# Designing a nanobody against Hexamita inflata peptidylprolyl isomerase

The target is peptidylprolyl isomerase from Hexamita inflata.

Target sequence: MNIEKKILRPGDGQHFPLRGQTITIHYTGAFTNKTVFDSSRHRNQVYRFRLGLDQTIKAFDIFYQMSLREHVVIKVPWQLAYGELGLPNVVPPKTDVMFDLELLKID

Starting nanobody, numbered sequentially along its chain: QVQLVESGGGLVQAGGSLRLSCTASGYSVSRLTMAWYRQAPGKERELVAAIYTDGSTKYADSVKGRFTISRDNTKNTVSLQMDSLKPEDTAVYYCNAVKRNIGTPMISTFWGQGTQVTVSS

Structure prediction before any mutation:
């Protein structure tokens, strides 16, 4: 199971987050038909979490491969997103998704 | 952080029953989607049963009518009653919790270490 990554804006190529570090991001989650189901940008509120400590969907491990200020779109197989259970009333079971991701800060 | 500890596994003869229990700490099970998965030797891990925060349930076809998932908010546990057990039910059973972060569709997932269920002929 592979995540397809397309770079919209390269990062600095030097500062990559490590396991346990807190990162600050923007994200937009959409279905493969490009309908958005959630966006931190629409709420004007960044999202912060500790990388590698099971605080997000598995696909967000992609941030290990992103440098500071990198902006990407990823296509995520459902096994690495919301799985067989989905997210009730938001993402159906076994549904591939896309994420627009921007790495804003590494603490 | 949510931590999950399974118990109740063991050896049972075909046609028998077992009750698995999963105790959560760090968060209320009433606010989690709780599930049981299993993995038999040489097979991929598969969903067995789930109970959502609204109380609705989902079962794999292979266990419908034989297994029942339930939640006890007083003990902060989720249980899987397994009746009419078959040798094909032999597997390591894993408790799983999914926490929805308020105000986003982001989730956090947590797994127990597993408990062995062996059904003999």
């Amino acid at each position: 199971m592979n995540i397809e990554k397309k770079i919209l804006r390269p990062g600095d190529g030097q500062h990559f987050p490590l396991r346990g570090q807190t990162i600050t991001i923007h994200y937009t989650g959409a279905f493969t038909n490009k309908t958005v189901f959630d966006s931190s940008r629409h709420r004007n509120q960044v999202y912060r979490f500790r990388l590698g400590l099971d605080q997000t969907i598995k696909a967000f491990d992609i941030f290990y491969q992103m440098s500071l200020r990198e902006h990407v779109v990823i296509k995520v197989p459902w096994q690495l997103a919301y799985g067989e259970l989905g997210l009730p009333n938001v993402v159906p079971p076994k549904t591939d998704v896309m994420f627009d991701l921007e790495l804003l800060k590494i603490d | 952080q949510v931590q999950l500890v399974e118990s109740g596994g063991g050896l049972v003869q075909a046609g028998g029953s077992l009750r698995l229990s999963c105790t959560a700490s760090g968060y209320s099970v009433s606010r989690l989607t709780m599930a049981w998965y299993r993995q038999a030797p040489g097979k991929e891990r598969e969903l067995v049963a789930a109970i959502y925060t609204d109380g609705s349930t989902k079962y794999a076809d292979s266990v419908k009518g034989r297994f029942t998932i339930s939640r006890d908010n007083t003990k902060n546990t989720v249980s899987l009653q397994m009746d009419s057990l078959k040798p094909e039910d032999t597997a390591v059973y894993y408790c799983n919790a999914v926490k929805r972060n308020i105000g986003t569709p982001m989730i956090s997932t947590f797994w127990g270490q597993g408990t062995q269920v062996t059904v003999s002929s």

All structures and binding outcomes here are computed predictions, not experimental measurements.

## Candidate 1: F110D

Binder F110 lies in CDR3 and has no assignable contacts, because the starting design has no reliable pose. Is predicted binding gained or reduced with F110D?

Result: Reduced. The pose is still uncertain, so contacts cannot explain the loss. The starting design remains the baseline, the best design so far.

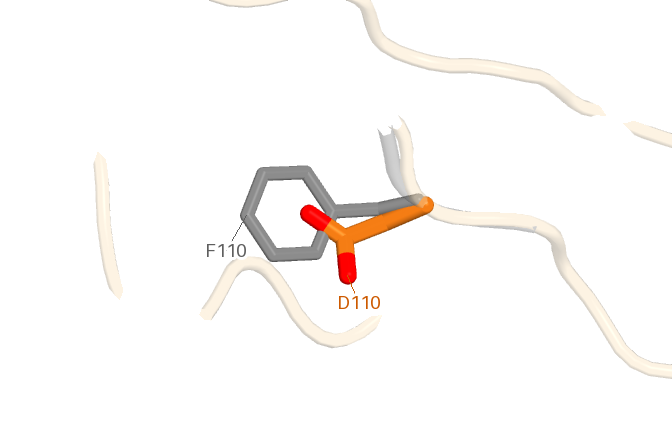
F110D is overlaid with the old side chain gray and the new one orange; target residues, blue in the close-ups, are too distant to appear here. These views use one predicted model apiece and draw its polar contacts as dashes; the text goes by what most predictions agree on, which may be fewer bonds.

## Candidate 2: G103P

Binder G103, also in CDR3, likewise has no defined partners. Is G103P bad news for predicted binding?

Result: No, it's good news, and G103P enters the baseline. A credible pose emerges, with P103 against target Y27 and Y47. Proline probably stiffens the loop while offering these aromatic rings a nonpolar surface.

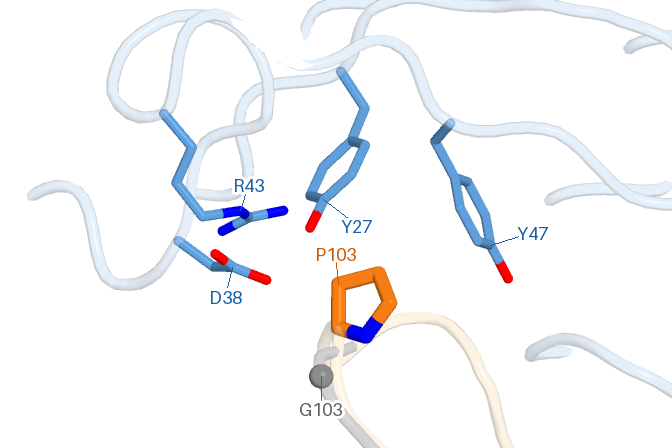
G103P is overlaid beside target Y27, D38, R43 and Y47.

## Candidate 3: A35L

Binder A35, in CDR1, just grazes target L85. Is A35L predicted to be beneficial, detrimental or neutral?

Result: Strongly detrimental. The binder can no longer be placed reliably, perhaps because leucine is too bulky for this position. A35 stays.

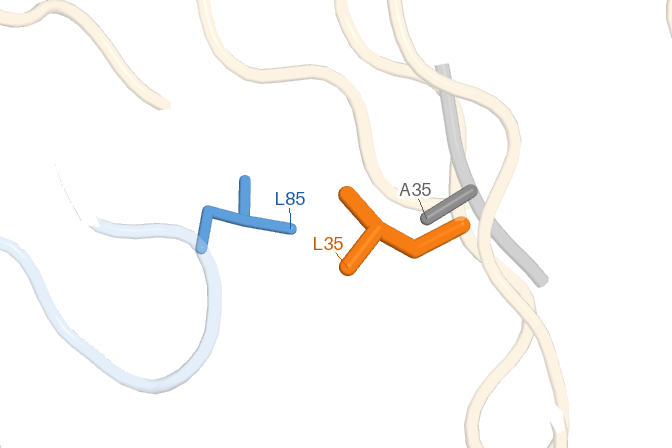
A35L is shown with target L85.

## Candidate 4: T104S + P105F

In CDR3, binder T104 hydrogen-bonds to target D38 and Y82 and touches L87. Binder P105 rests on target Y27 and F60 and shares a backbone hydrogen bond with I57. Would T104S + P105F strengthen the modelled grip?

Result: Yes, and both substitutions are kept. S104 gives up target L87 but adds a side-chain hydrogen bond to Y82. F105 retains the backbone bond and contacts target I25, Y27, Y47, F49, T56, I57 and F60. Filling this largely hydrophobic pocket plausibly helps, though neither substitution is tested alone.

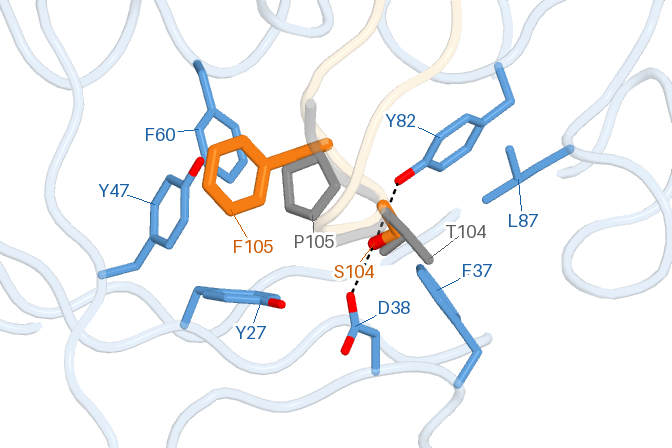
T104S + P105F is shown with target Y27, F37, D38, Y47, F60, Y82 and L87.

## Candidate 5: S104A + I107R

The hydroxyl of binder S104 bonds to target D38 and Y82. Binder I107, further along CDR3, touches target I57 and Y82 and makes backbone bonds with Q55 and T56. Does S104A + I107R help or harm predicted binding?

Result: It harms, so neither is kept. A104 retains its backbone bonds but lacks the hydroxyl. The pose shifts, and R107 trades target I57 and Y82 for contacts that include a salt bridge with D54. That bridge may not repay the lost packing and hydrogen bonds.

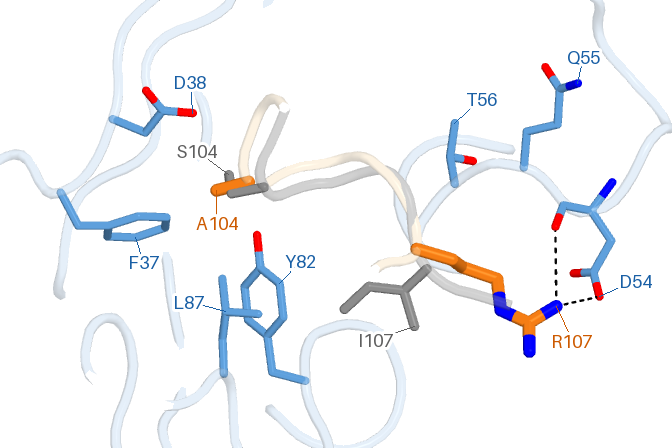
S104A + I107R is shown with target F37, D38, D54, Q55, T56, Y82 and L87.

## Candidate 6: S108K

Binder S108, in CDR3, hydrogen-bonds to the backbone of target D54. Is predicted binding gained or reduced with S108K?

Result: Greatly reduced, so S108 stays. K108 finds no stable partner, and binder L47 and R100 lose their bonds to target E84 and G86, respectively. A long lysine probably cannot reproduce serine's close approach to the backbone.

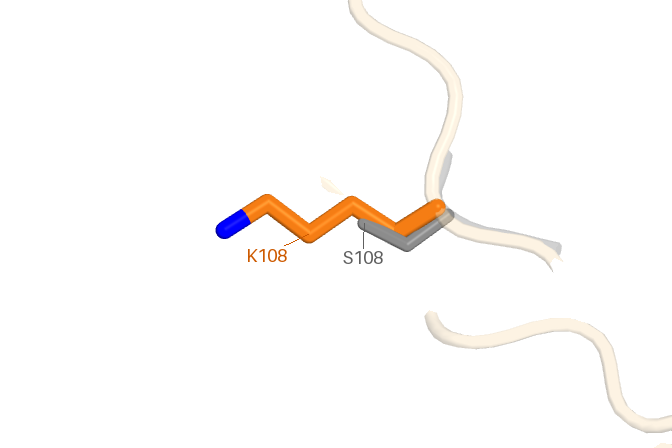
S108K is overlaid, with no target residue near enough to draw.

## Candidate 7: Y52M

Binder Y52, in CDR2, bonds to the backbone of target L85 and leans on P88. Is Y52M bad news for predicted binding?

Result: Neither good nor bad, and the baseline stands. M52 only brushes target L85 and P93. New contacts, including binder T53 with target N89 and binder K58 with target P93, may offset the losses.

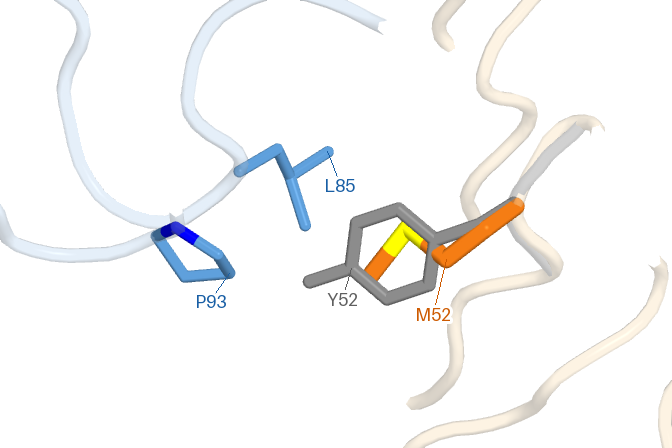
Y52M is overlaid beside target L85 and P93.

## Candidate 8: T33R

Binder T33, in CDR1, makes faint contact with target L85. Which label fits the prediction for T33R: beneficial, detrimental or neutral?

Result: Detrimental, so T33 stays. R33 makes no lasting contact, the pose moves, and binder L47 and Y52 lose interactions with the target's E84–L85 stretch. The large arginine may disturb the fit against that loop.

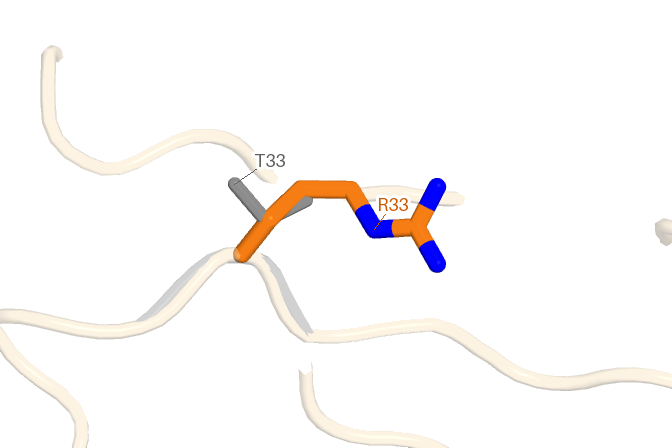
T33R is overlaid, with no target residue near enough to draw.

## Candidate 9: R100Y + M106Y

In CDR3, binder R100 bonds to the backbone of target G86 and touches L87 and P88, while binder M106 lies against target Q55. Would R100Y + M106Y strengthen the modelled grip?

Result: No, it weakens it greatly, and both are dropped. No dependable pose remains. Rigid rings may fit poorly where flexible chains sit, but either substitution could be responsible.

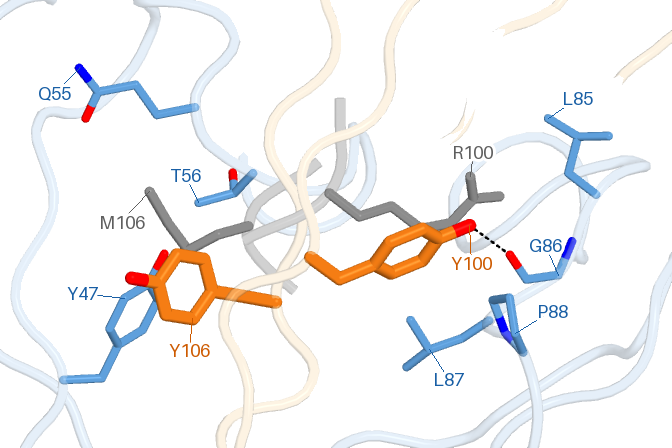
R100Y + M106Y is shown with target Y47, Q55, T56 and L85 through P88.

## Candidate 10: I102Y + I107L

In CDR3, binder I102 skims target Y47. Binder I107 touches target I57 and Y82, with backbone bonds to Q55 and T56. Does I102Y + I107L help or harm predicted binding?

Result: It helps, and both join the baseline. Y102 has no consistent partner, while L107 keeps target Y82 and the T56 bond. The pose shifts, and binder N101 gains hydrogen bonds to target Y47 and Q55. Binder F105 leaves its pocket for target F37, D38, L87 and V90. The gain may come from this rearrangement and cannot be assigned to one substitution.

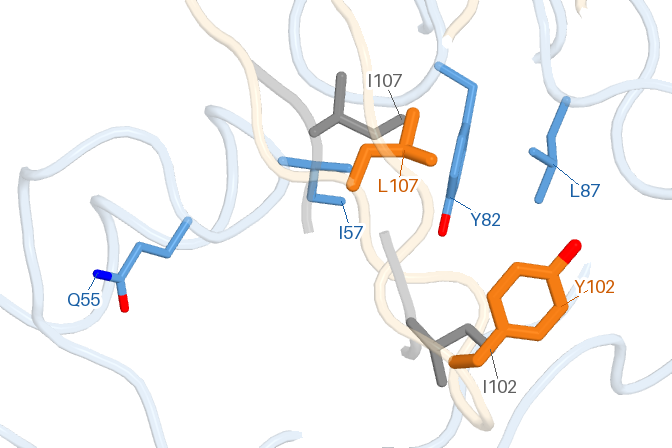
I102Y + I107L is shown with target Q55, I57, Y82 and L87.

## Candidate 11: L107A

Binder L107 now sits against target Y82, its backbone bonded to target T56. Is predicted binding gained or reduced with L107A?

Result: Reduced, so L107 stays. A107 still touches target Y82, and its backbone bond moves to I57. Binder Y52 loses its bond to target L85. Alanine probably offers too little nonpolar surface here.

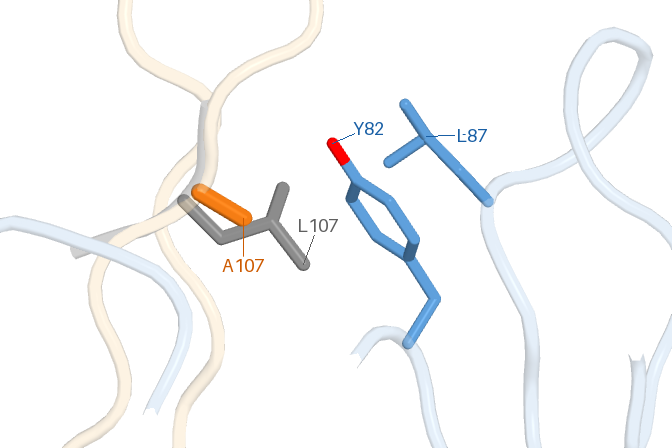
L107A is shown with target Y82 and L87.

## Candidate 12: L107K

The same binder leucine, next to target Y82 and T56, becomes a positively charged lysine. Is L107K bad news for predicted binding?

Result: Yes, and the baseline holds. In a shifted pose, K107 leaves target Y82, lies along D54, Q55 and T56, and forms a salt bridge with D54. This echoes the earlier arginine and suggests that hydrophobic packing is worth more here than a charge pair.

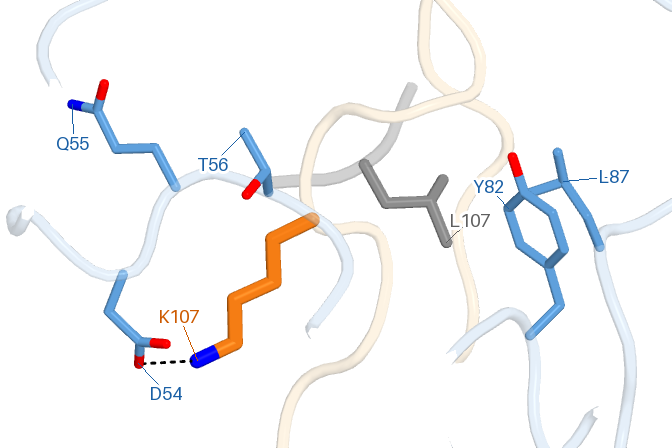
L107K is shown with target D54, Q55, T56, Y82 and L87.

## Candidate 13: Y52R + F105W

Binder Y52 touches target L85 and P88 and bonds to the L85 backbone. Binder F105 contacts target F37, D38, L87 and V90. Is Y52R + F105W predicted to be beneficial, detrimental or neutral?

Result: Detrimental, and neither is kept. Both positions retain their hydrogen bonds, but R52 loses packing against target L85, and W105 against target F37. Binder K58 also loses its bond to target E84. A poorer fit at either site could explain the decline.

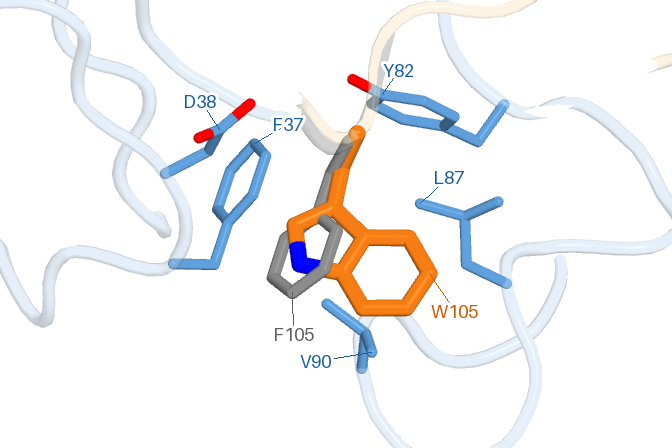
F105W is shown with target F37, D38, Y82, L87 and V90.

## Candidate 14: K58R + S108G

Binder K58, in CDR2, bonds to the backbone of target E84, and binder S108 now touches target Q55. Would K58R + S108G strengthen the modelled grip?

Result: No, it weakens it sharply, so the baseline stands. R58 keeps the bond and adds target P93, while G108 only grazes target D54, Q55 and T56. These modest changes do not explain so large a loss. Glycine may loosen the loop, but its effect is not isolated.

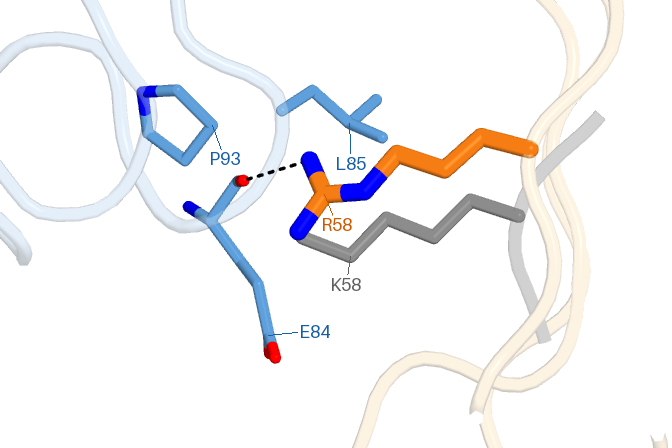
K58R is shown with target E84, L85 and P93.

## Candidate 15: S104N

In the current pose, binder S104 rests against target Y47. Does S104N help or harm predicted binding?

Result: It harms, so S104 stays. N104 keeps that contact and gains a hydrogen bond to target Y27. However, binder N101 and L107 lose their bonds to target Y47 and T56, respectively. Accommodating the larger side chain seems to cost its neighbours more than it adds.

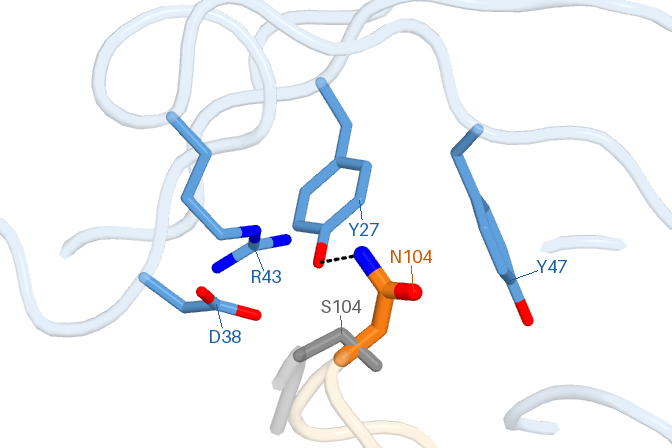
S104N is shown with target Y27, D38, R43 and Y47.

## Candidate 16: N101G

Binder N101, in CDR3, hydrogen-bonds to target Y47 and the backbone of Q55. Is predicted binding gained or reduced with N101G?

Result: Gained, and N101G is kept. G101 has no stable contact, but as the pose shifts, binder Y102 bonds to target R43 and binder R100 to the backbone of target P88. Binder F105 returns to the hydrophobic pocket, and binder S104 to target D38 and Y82. Glycine's backbone freedom probably lets the loop settle better.

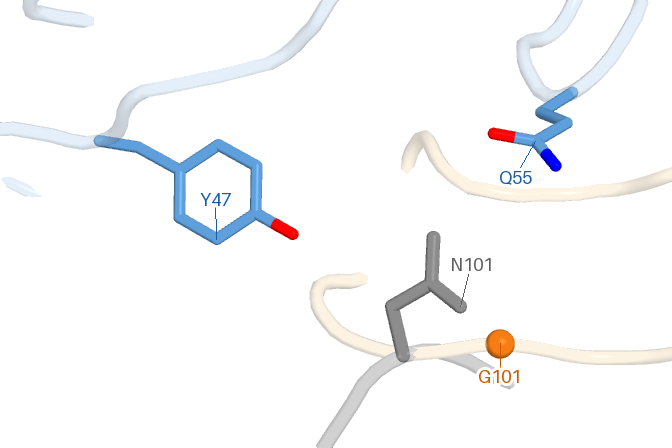
N101G is shown with target Y47 and Q55.

## Candidate 17: P103V

Binder P103 nestles against target Y27 and Y47. Is P103V bad news for predicted binding?

Result: Yes, very bad news, and P103 stays. V103 touches target R43 instead, and binder R100, Y102 and S104 each lose a hydrogen bond. Valine is also nonpolar, so proline's ring shape and backbone constraint are probably what matter.

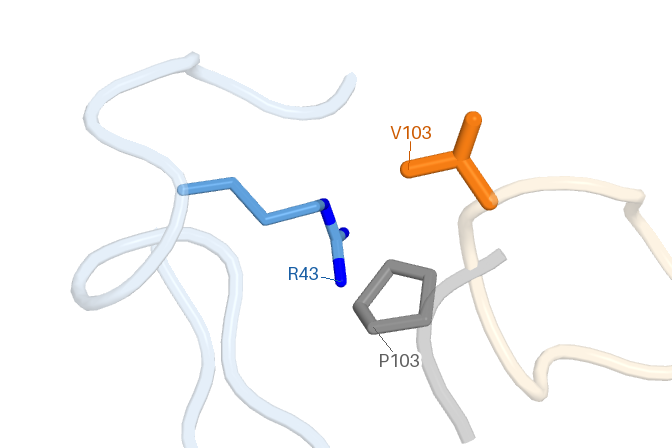
P103V is overlaid beside target R43.

## The final design

The best design is candidate 16, which carries N101G + I102Y + G103P + T104S + P105F + I107L. It is predicted to bind far better than the start, with a confidently modelled interface.

Final sequence: QVQLVESGGGLVQAGGSLRLSCTASGYSVSRLTMAWYRQAPGKERELVAAIYTDGSTKYADSVKGRFTISRDNTKNTVSLQMDSLKPEDTAVYYCNAVKRGYPSFMLSTFWGQGTQVTVSS

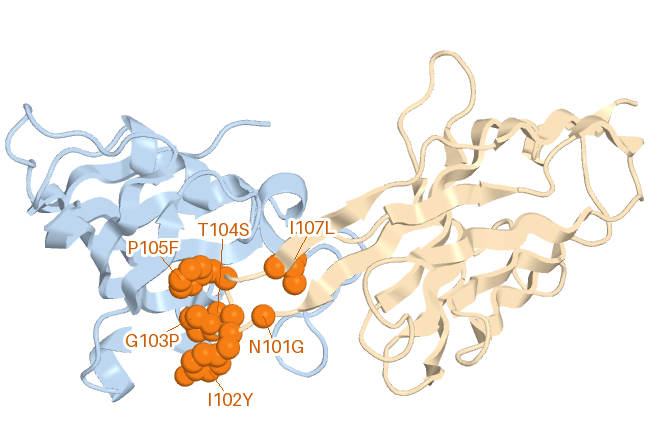
The final complex shows the target in pale blue and the binder in pale orange, with side chains that differ from the start as orange spheres.

## What this target wants from a binder

The predictions favor an interface carried by CDR3. Phenylalanine at binder 105 fills the pocket lined by target I25, Y27, Y47, F49, T56, I57 and F60. Before it, the preferred loop has a flexible glycine at 101, a rigid proline at 103 and a small serine at 104 that bonds to target D38 and Y82. Position 107 suits leucine or isoleucine, combining nonpolar packing with backbone hydrogen bonding. The residues at 102, 104, 105 and 107 arrive in pairs, so their individual gains are uncertain.

Around this core, binder Y102 reaches target R43, and binder M106 lies on target Y47 and Q55. Binder L47 in the framework, together with Y52, K58 and R100, holds the target's E84–P88 loop, although methionine does about as well at 52.

The predictions disfavor bulky replacements at binder 33 and 35, valine at 103, asparagine at 104, alanine or a positive charge at 107, and lysine at 108. The pairs R100Y + M106Y, Y52R + F105W and K58R + S108G also fare poorly. Overall, they favor the fit of the whole loop over any single added hydrogen bond or salt bridge.